The target is the DUF2158 domain-containing protein from Kushneria (the sequence may be one domain of it), and the binder is an antibody Fv, numbered sequentially along each chain.

Target sequence: MDEQIAEGYMVKLKSGGPIMVVESVEQRDVSCVWFDKDQNLQHARFKLGTLVVQDAGASQHGPINL

Starting design, heavy and light chains: VH: QVQLVQSGAEVKKPGSSVKVSCKASGGTLNTLLASWVRQAPGQGLEWMGGIYPVLGAANYAQKFQGRVTITADESTSTAYMELSSLRSEDTAVYYCARRQPSRGRVLKEYWGRGTLVTVSS VL: DIQMTQSPSTLSASVGDRVTITCRASEGIRSLLAWYQQKPGKAPKLLIYKASNLQSGVPSRFSGSRSGTEFTLTISSLQPDDFATYYCQQRWSILYTFGGGTKVEIK

Here is the predicted structure of the unmutated complex.
């Protein structure tokens, strides 16, 4: 695999939708959190194959520099 | 070596607010989730909420919804927890904890030493 | 919220004993459970994550297991350093919750 989904990565569904952050990965299940348009925190799990990693914009700041 | 440094102990009156800080010292921490956990004297651990810094989005335990605000300032590597409408039962040690994203590496968690907040009538 | 029922609340044991602590989740949480150790005046220390993965630097006498919604922390041979309070925490929901704790005391 050229790129592997891991905690802290920014991802979205291959079908489209919001940009999400990966909270955890358990085998092929990926837990994601995101802020919806109403600024409510959402959480869901997706199968690994349904996600694509977002490009360089997220990598410029590192995923989570605090 | 990076350490989490929390603000000092506070004594507060009922009805007031407290804001506790948690700063990464010795650098920044790659932080997936910054959480606040409290512990009243002789009691167990209680998760209050946390913030995902990349989203700027916080989540709160139902018990604290409406009284707690958790924020983060990336420019100073500091997370904050503010608890309002204080009561005597809010007397506790308040811990911050930061979970790093594992990214296929060993999981790492950092904990502050805690901040004692005493609420007295 | 997901409730974590931890038992026993207090356990008396001697050095060398096998110690077993149990947490039960009010609903399915897969293996997304952590175990913490806490000594008086100190912050909690992560021992086990994802039910059974030993954190770096944690002695191999500690182990974790899962059966459905029931999770077990085992200390195979209790050492003097292990007298502490132990907590489970579920991480399945973004509203994390702790169990009530188990104090392991000298018999």
């Amino acid at each position: 695999m050229d790129e592997q989904i891991a905690e802290g990565y920014m991802v979205k569904l291959k079908s489209g939708g919001p940009i999400m952050v990966v909270e955890s990965v358990e085998q092929r299940d990926v837990s994601c959190v995101w802020f919806d348009k109403d600024q409510n925190l959402q959480h869901a799990r997706f199968k690994l194959g349904t996600l694509v990693v977002q490009d360089a914009g997220a990598s410029q700041h590192g995923p989570i520099n605090l | 070596q990076v350490q989490l440094v929390q603000s000092g102990a506070e004594v507060k009156k009922p009805g007031s607010s407290v804001k506790v800080s948690c700063k990464a010292s010795g650098g920044t921490l790659n932080t997936l989730l910054a959480s606040w956990v409290r512990q009243a004297p002789g009691q167990g651990l209680e998760w209050m909420g946390g913030i995902y810094p990349v989203l700027g989005a916080a989540n709160y335990a139902q018990k604290f919804q409406g009284r707690v605000t958790i924020t983060a300032d990336e420019s100073t590597s500091t997370a904050y927890m503010e608890l309002s409408s204080l009561r005597s039962e809010d007397t506790a040690v308040y811990y911050c904890a930061r979970r790093q994203p594992s990214r296929g590496r060993v999981l790492k968690e950092y904990w502050g030493r805690g901040t004692l907040v005493t609420v007295s009538s | 919220d997901i409730q974590m029922t931890q038992s026993p609340s207090t356990l008396s044991a001697s050095v060398g004993d096998r110690v077993t602590i149990t947490c039960r989740a009010s609903e399915g949480i897969r293996s997304l459970l952590a175990w913490y150790q806490q000594k008086p005046g100190k912050a909690p220390k992560l021992l086990i994550y994802k039910a059974s993965n030993l954190q770096s630097g944690v002695p191999s006498r500690f182990s974790g297991s899962r059966s459905g919604t029931e999770f077990t922390l085992t200390i195979s041979s209790l050492q003097p350093d292990d007298f502490a309070t132990y907590y489970c925490q579920q991480r399945w929901s973004i509203l994390y919750t702790f169990g009530g704790g188990t104090k392991v005391e000298i018999k």

Nothing here has been tested in an assay: the structures, and every effect on binding, are a model's predictions.

## Heavy K108I

What happens when the lysine at heavy 108, in CDR-H3, becomes isoleucine?

The substitution is computed to be neutral, so the best design so far is still the starting one. K108 has no lasting contact with the target, and I108 finds none either. Swapping a charged side chain for a greasy one probably matters little here because neither touches the target.

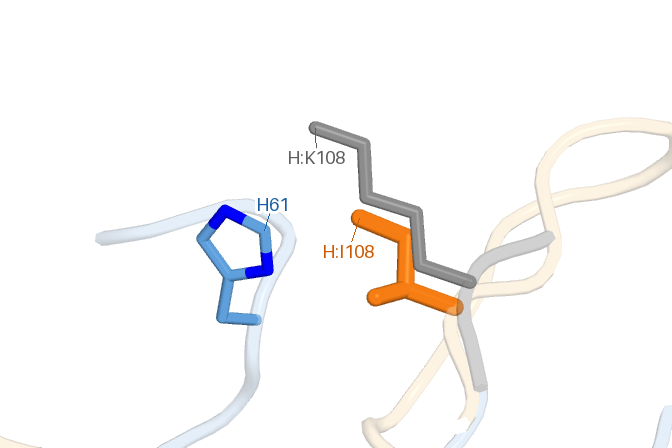
Close-up of heavy K108I near target H61, with the old side chain in gray, the new one in orange and the target in blue. These views use one predicted model apiece and draw its polar contacts as dashes; the text counts only contacts that most of the models share.

## Heavy L29I + N30S + Y52F + R98G

Can two CDR-H1 residues, one in CDR-H2 and one in CDR-H3 all change at once?

This design strongly underperforms in silico, and the starting design is kept. Before the change, L29 pairs backbone to backbone with target L66, and the N30 side chain hydrogen-bonds to the backbone of I64. Y52 hydrogen-bonds to E23 and lies against V33 and L41, while R98 reaches the backbone of L66 and packs there. The model cannot place the variant reliably, so its new contacts are unknown. Phenylalanine lacks tyrosine's hydroxyl and glycine has no side chain, so lost polar contacts may contribute, but the four effects cannot be separated.

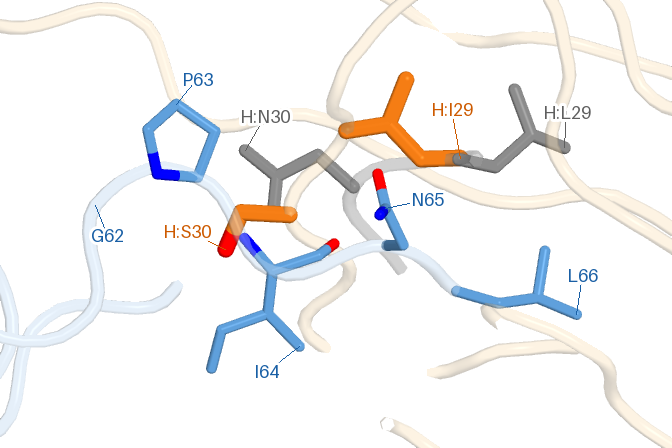
Close-up of heavy L29I and N30S, with target residues G62, P63, I64, N65 and L66.

## Heavy L32I + G56R + P101R, light Y96V

How does the interface take two new arginines on the heavy chain, together with smaller side chains at heavy 32 and light 96?

Predicted affinity is lower, and the starting design remains the best so far. In it, heavy L32 (CDR-H1) packs against target E7 and E23, G56 (CDR-H2) only grazes F35, and P101 (CDR-H3) rests on E7 and G8. Light Y96 (CDR-L3) hydrogen-bonds to E23, which valine's side chain cannot do. That loss is one plausible factor, but the variant has no dependable modelled position, and no single substitution can be blamed.

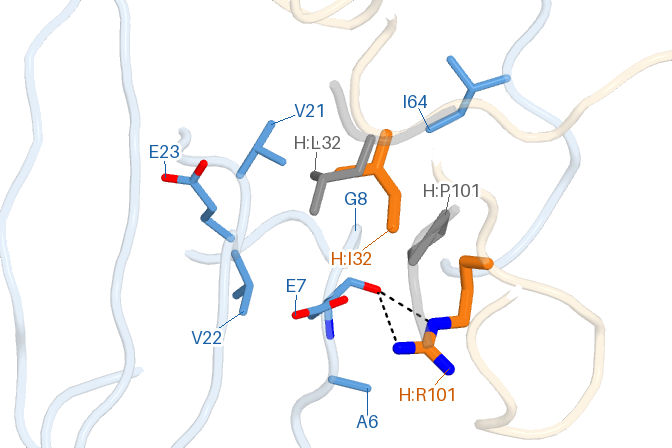
Close-up of heavy L32I and P101R, with target residues A6, E7, G8, V21, V22, E23 and I64.

## Heavy L32P

What if heavy L32 changes alone, to proline?

The substitution is expected to hurt binding, and the starting design carries on unchanged. L32 sits in CDR-H1 with its side chain against target E7 and E23. Proline is smaller and stiffens the backbone, which may disturb the loop. The model gives no trustworthy placement for this variant, so the contacts cannot confirm that.

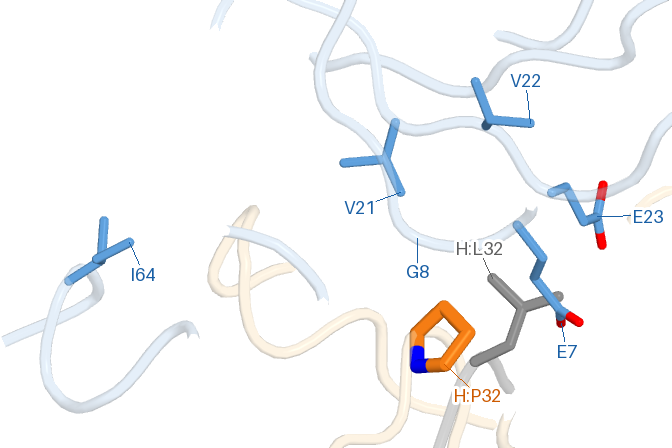
Close-up of heavy L32P, with target residues E7, G8, V21, V22, E23 and I64.

## Heavy A34N + R99W, light R30S + W92H

What follows when two arginines are lost and two further positions change with them?

The combination is computed to be highly unfavorable, so none of it is carried forward. Heavy R99 (CDR-H3) forms a salt bridge with target E7 and hydrogen-bonds to the backbone of E23. Light R30 (CDR-L1) forms a salt bridge with D29, though it also lies near the like-charged R45. Light W92 (CDR-L3) packs on R45 and bonds to it through its own backbone, while heavy A34 hardly meets L66. Losing two positive charges that face acidic residues is a likely contributor, but this design does not isolate it, and the variant's pose is too uncertain to read.

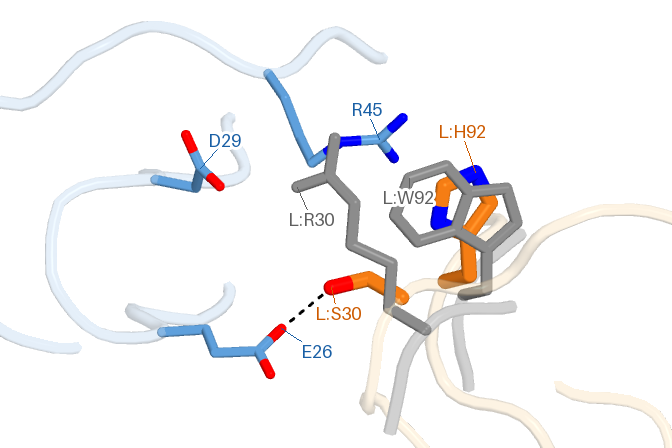
Close-up of light R30S and W92H, with target residues E26, D29 and R45.

## Heavy R99N, light S31H + L32D + Y96H

Can asparagine replace heavy R99 while three light-chain positions change too?

This design is predicted to diminish binding, and the starting design stays in place. Asparagine is neutral, so it cannot keep R99's salt bridge with target E7. On the light chain, Y96 gives up its tyrosine, which hydrogen-bonds to E23. L32, lightly touching S24, E26 and R45, becomes an acid close to the acidic E26, and S31 has only slight contact with E26. Mismatched charge is a reasonable suspicion, but the four changes are entangled and the model is unsure where the variant sits.

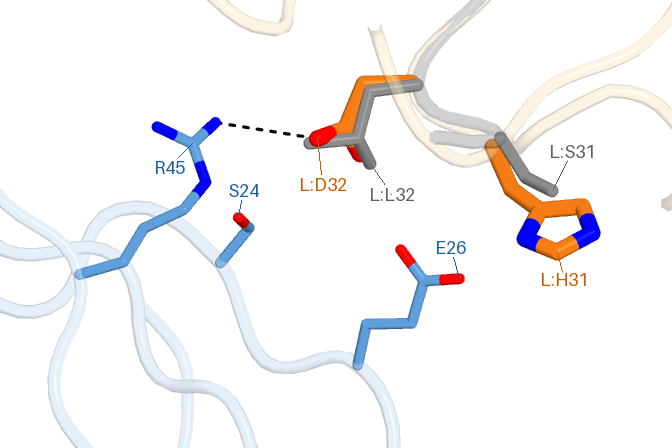
Close-up of light S31H and L32D, with target residues S24, E26 and R45.

## Heavy L55M

Does heavy L55, in CDR-H2, have to be leucine?

Methionine there leaves predicted affinity about level, and the starting design remains the reference. Both side chains pack on target V21, V33 and W34. They are similar in size and both nonpolar, which probably explains why the exchange costs nothing and gains nothing.

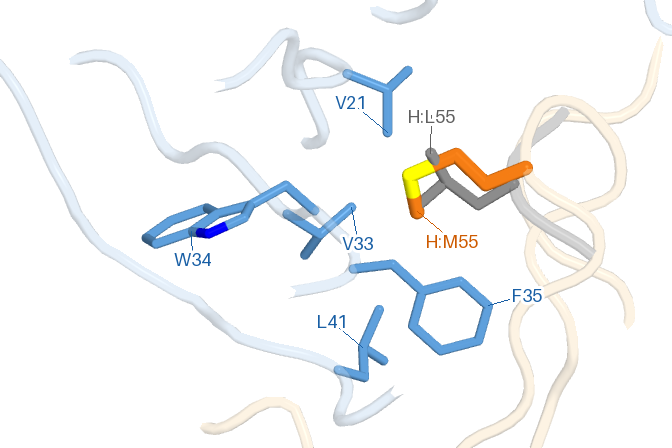
Close-up of heavy L55M, with target residues V21, V33, W34, F35 and L41.

## Light W92H

What does histidine do at light 92 when it is the only change?

The substitution is predicted to boost binding, and this design becomes the best so far. W92 packs on target R45 and hydrogen-bonds to it through its backbone. H92 keeps both contacts and adds a hydrogen bond from its side chain to R45. That extra polar contact is the likeliest reason for the gain. Nearby, light R30 now packs on R45 and light L32 on E26, while heavy P101 picks up P63.

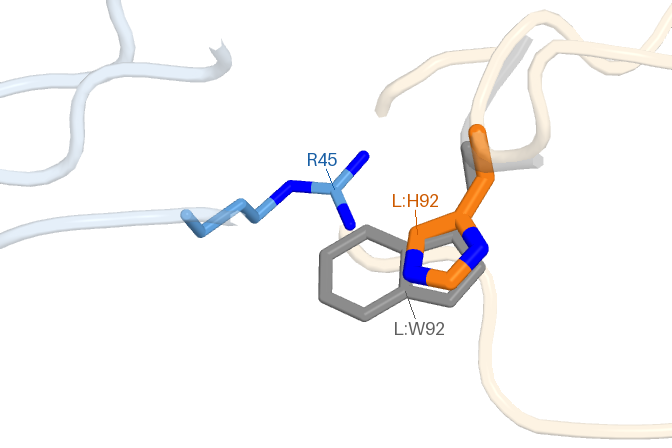
Close-up of light W92H, with target residue R45.

## Heavy L29F + N30V + P53D + S102F

With light H92 in place, can four heavy-chain positions be changed together?

The design underperforms in silico, so the one carrying H92 alone is kept. F29 loses the backbone pairing with target L66. V30 loses the packing on P63 and the backbone hydrogen bond to N65, and merely brushes I64. D53 no longer packs on I64 and L66, and F102 loses the backbone hydrogen bond to E7. Putting a charge where proline met nonpolar residues probably does not help, but the losses spread across all four positions and cannot be shared out.

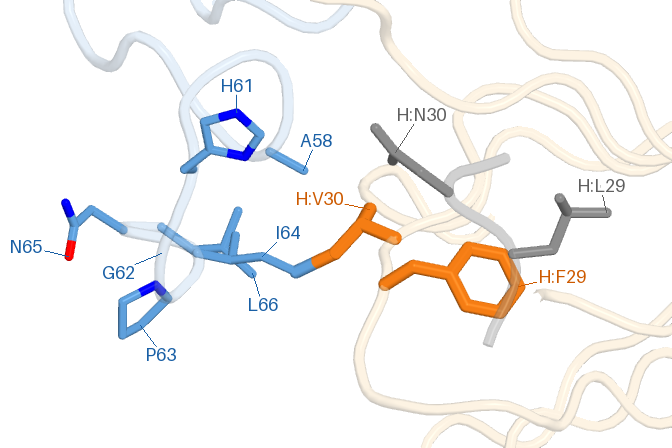
Close-up of heavy L29F and N30V, with target residues A58, H61, G62, P63, I64, N65 and L66.

## Heavy S102D

Is heavy S102, in CDR-H3, replaceable by aspartate?

Predicted affinity is lower, and the H92 design remains the best so far. S102 hydrogen-bonds through its backbone to target E7, and D102 has no stable contact at all. The whole binder shifts, giving up contacts of heavy T28, L29 and T31 with N65 and L66, while heavy L32 gains G8. A plausible reason is repulsion between the new negative charge and the acidic E7.

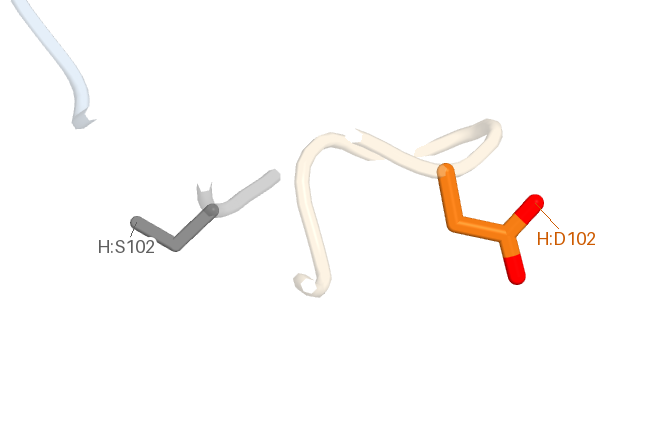
Close-up of heavy S102D, with the old binder laid onto the new pose and no target residue close enough to be drawn.

## Heavy L32P, now with light H92

Does proline at heavy 32 fare differently once light H92 is present?

It is again computed to be unfavorable, and the H92 design is retained. This time the model does offer a readable structure: P32 packs on target E7 and G8, where L32 packs on E7 and E23. The binder shifts, and heavy T28, L29 and T31 lose their contacts with N65 and L66, though heavy R105 gains A6. Proline's rigidity may be what unsettles this loop, since P32 itself still touches the target.

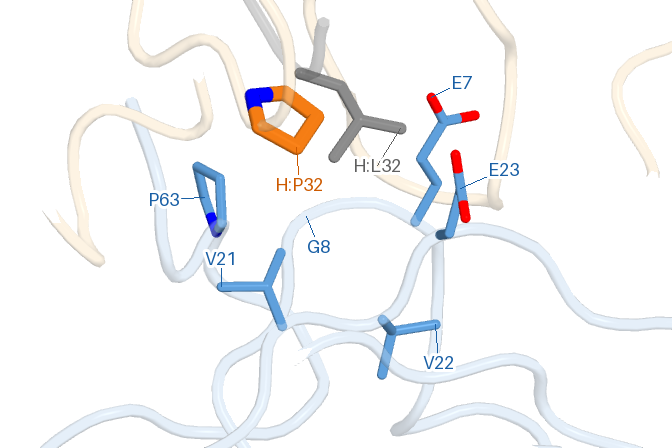
Close-up of heavy L32P, with target residues E7, G8, V21, V22, E23 and P63.

## Heavy A34L + Y52F + V54A, light Y96G

What happens when both tyrosines facing target E23 are removed, along with changes at heavy 34 and 54?

Binding is predicted to drop sharply, and the best design so far does not change. Heavy Y52 and light Y96 each hydrogen-bond to E23, and neither phenylalanine nor glycine has a side chain that can. Heavy V54 packs on M10, V21 and P63, which a smaller alanine would cover less well, while A34 barely reaches L66. Loss of the tyrosine hydroxyls is a fair inference for part of the damage, but the variant's placement is unreliable and the shares are unknown.

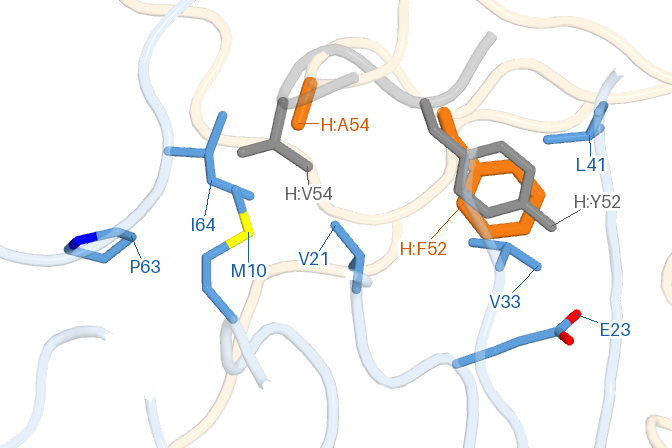
Close-up of heavy Y52F and V54A, with target residues M10, V21, E23, V33, L41, P63 and I64.

## Light H92R

If histidine is present at light 92, would arginine serve as well?

The substitution is expected to hurt, so H92 stays. H92 contacts target R45 through its backbone, its side chain and packing. R92 loses all of these and only skims H43, and light R30 drops its salt bridge with D29. Like charges repel, so an arginine facing R45 is probably pushed away.

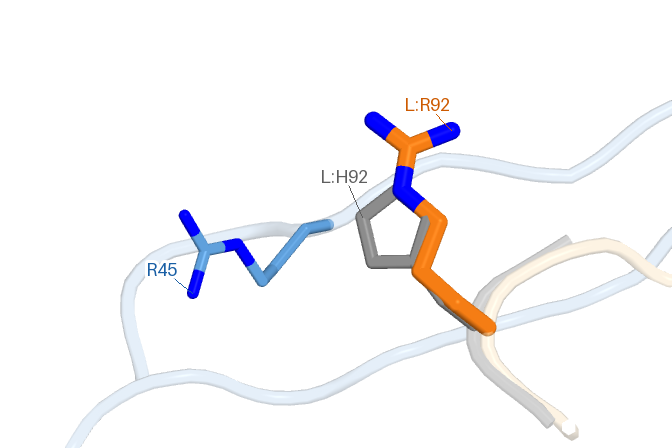
Close-up of light H92R, with target residue R45.

## Heavy T31H + A34Y + A57D, light I94L

How does the interface respond to bulkier residues in CDR-H1, an acid in CDR-H2 and a small change in CDR-L3?

The design falls far behind in silico, and none of the four substitutions is kept. Heavy T31 packs on target L66, A57 packs on F35, and light I94 packs on L41 and H43, while heavy A34 only just meets L66. Aspartate at 57 would set a charge against the nonpolar ring of F35, a plausible problem. It is not tested alone, though, and the variant has no settled pose.

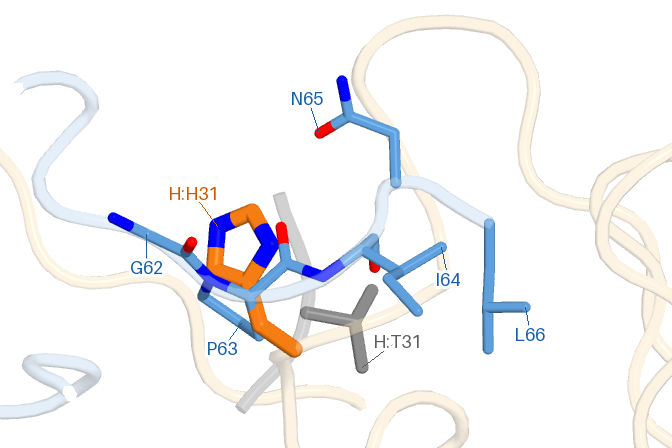
Close-up of heavy T31H, with the variant laid onto the earlier design's pose and target residues G62, P63, I64, N65 and L66.

## Heavy L29A + V54A, light L32I + I94M

Can four nonpolar side chains be exchanged for other nonpolar ones?

The combination is predicted to weaken binding, and the H92 design is still the best so far. A29 keeps the backbone pairing with target L66, and light M94 even adds V33 to its packing on L41 and H43. On the other side, A54 trades M10, V21 and P63 for I64 alone, and light I32 loses its packing on E26. Alanine's smaller size at 54 may account for some of the drop, but the mixture leaves this open.

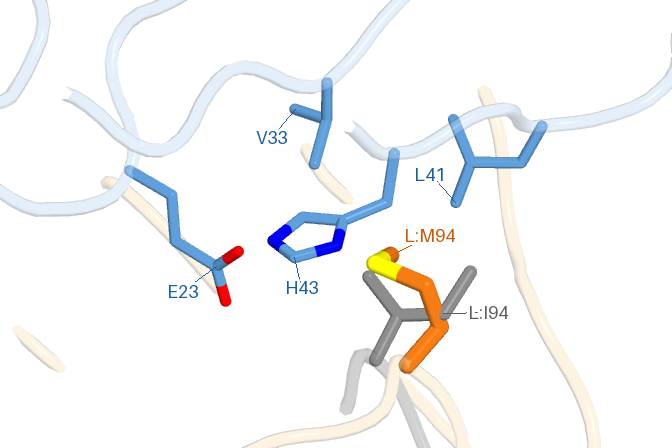
Close-up of light I94M, with target residues E23, V33, L41 and H43.

## Heavy L32F

What does an aromatic ring do at heavy 32?

This design outperforms in silico and becomes the best so far, now with heavy F32 and light H92. L32 packs on target E7 and E23, whereas F32 packs on E7, G8 and V21. The larger nonpolar ring reaching V21 is the probable source of the gain. Heavy S102 now pairs backbone to backbone with E7, and light Y96 packs on E23. There are losses too: heavy S77 and R99 drop hydrogen bonds to the backbones of L66 and E23, and P101 leaves E7.

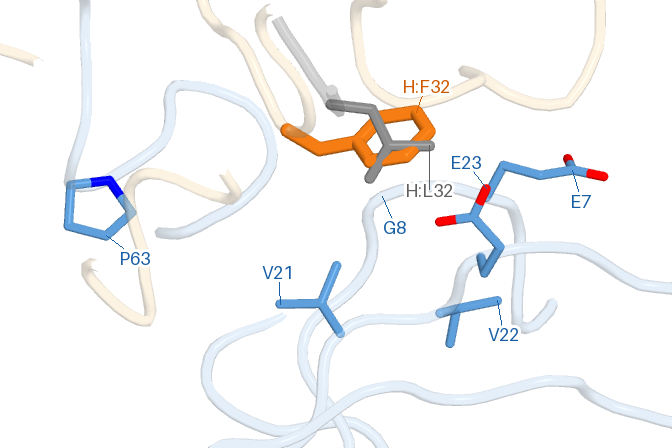
Close-up of heavy L32F, with target residues E7, G8, V21, V22, E23 and P63.

## Heavy L29R + L33R + L107R + E109T

What if three heavy-chain leucines become arginine and a glutamate becomes threonine?

Predicted affinity is higher, and all four substitutions are carried forward. R107, in CDR-H3, packs on target E7 and forms a salt bridge with it, where L107 touches nothing. Heavy R99 regains its hydrogen bond to the backbone of E23. R29, R33 and T109 make no lasting contact, and the design loses L29's pairing with L66 as well as packing by heavy T28, T31 and Y52. The new opposite-charge pair at 107 is the likeliest reason, though the four were not separated.

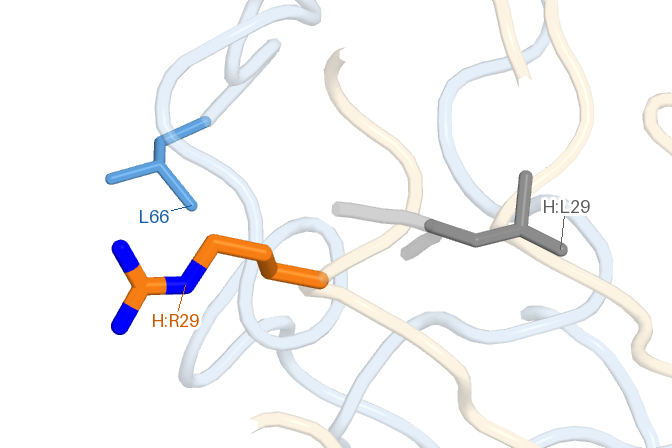
Close-up of heavy L29R, with target residue L66.

This last design is the best overall, and is predicted to be far better than the starting one. It carries light W92H and heavy L32F, L29R, L33R, L107R and E109T.

Final design, heavy and light chains: VH: QVQLVQSGAEVKKPGSSVKVSCKASGGTRNTFRASWVRQAPGQGLEWMGGIYPVLGAANYAQKFQGRVTITADESTSTAYMELSSLRSEDTAVYYCARRQPSRGRVRKTYWGRGTLVTVSS VL: DIQMTQSPSTLSASVGDRVTITCRASEGIRSLLAWYQQKPGKAPKLLIYKASNLQSGVPSRFSGSRSGTEFTLTISSLQPDDFATYYCQQRHSILYTFGGGTKVEIK

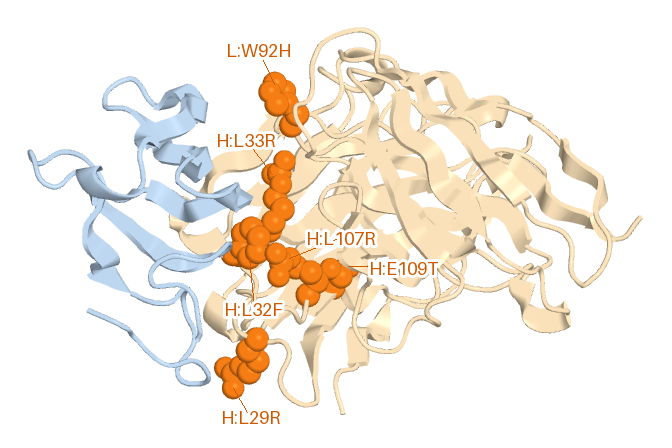
The whole final complex, with the target in pale blue, the binder in pale orange and the side chains that differ from the start as orange spheres.

## What does this target want from a binder?

The predictions favor nonpolar side chains over the target's greasy strand surface. Heavy V54 and L55 cover M10, V21, V33 and W34, and light I94 rests on L41 and H43. Methionine does equally well at heavy 55. At heavy 32, phenylalanine is favored over leucine, and proline is unfavorable both times it is tried.

Around this surface, the target's acids call for positive charge. Heavy R99 and R107 and light R30 pair with E7, E23, E26 and D29. Designs that lose R99 or R30 do worse, though always alongside other changes, and R107 also arrives in company. Heavy Y52 and light Y96 hydrogen-bond to E23, and every combination lacking either tyrosine scores poorly in the predictions, so keeping both looks prudent.

Target R45 is the exception, being positive itself. Light 92 suits histidine there, and arginine is disfavored. Heavy S102 is best left alone, since aspartate beside E7 is expected to hurt.

The pairing of heavy L29 with L66 appears dispensable, because the best design lacks it. Heavy 108 seems tolerant, as it touches nothing in either form tried.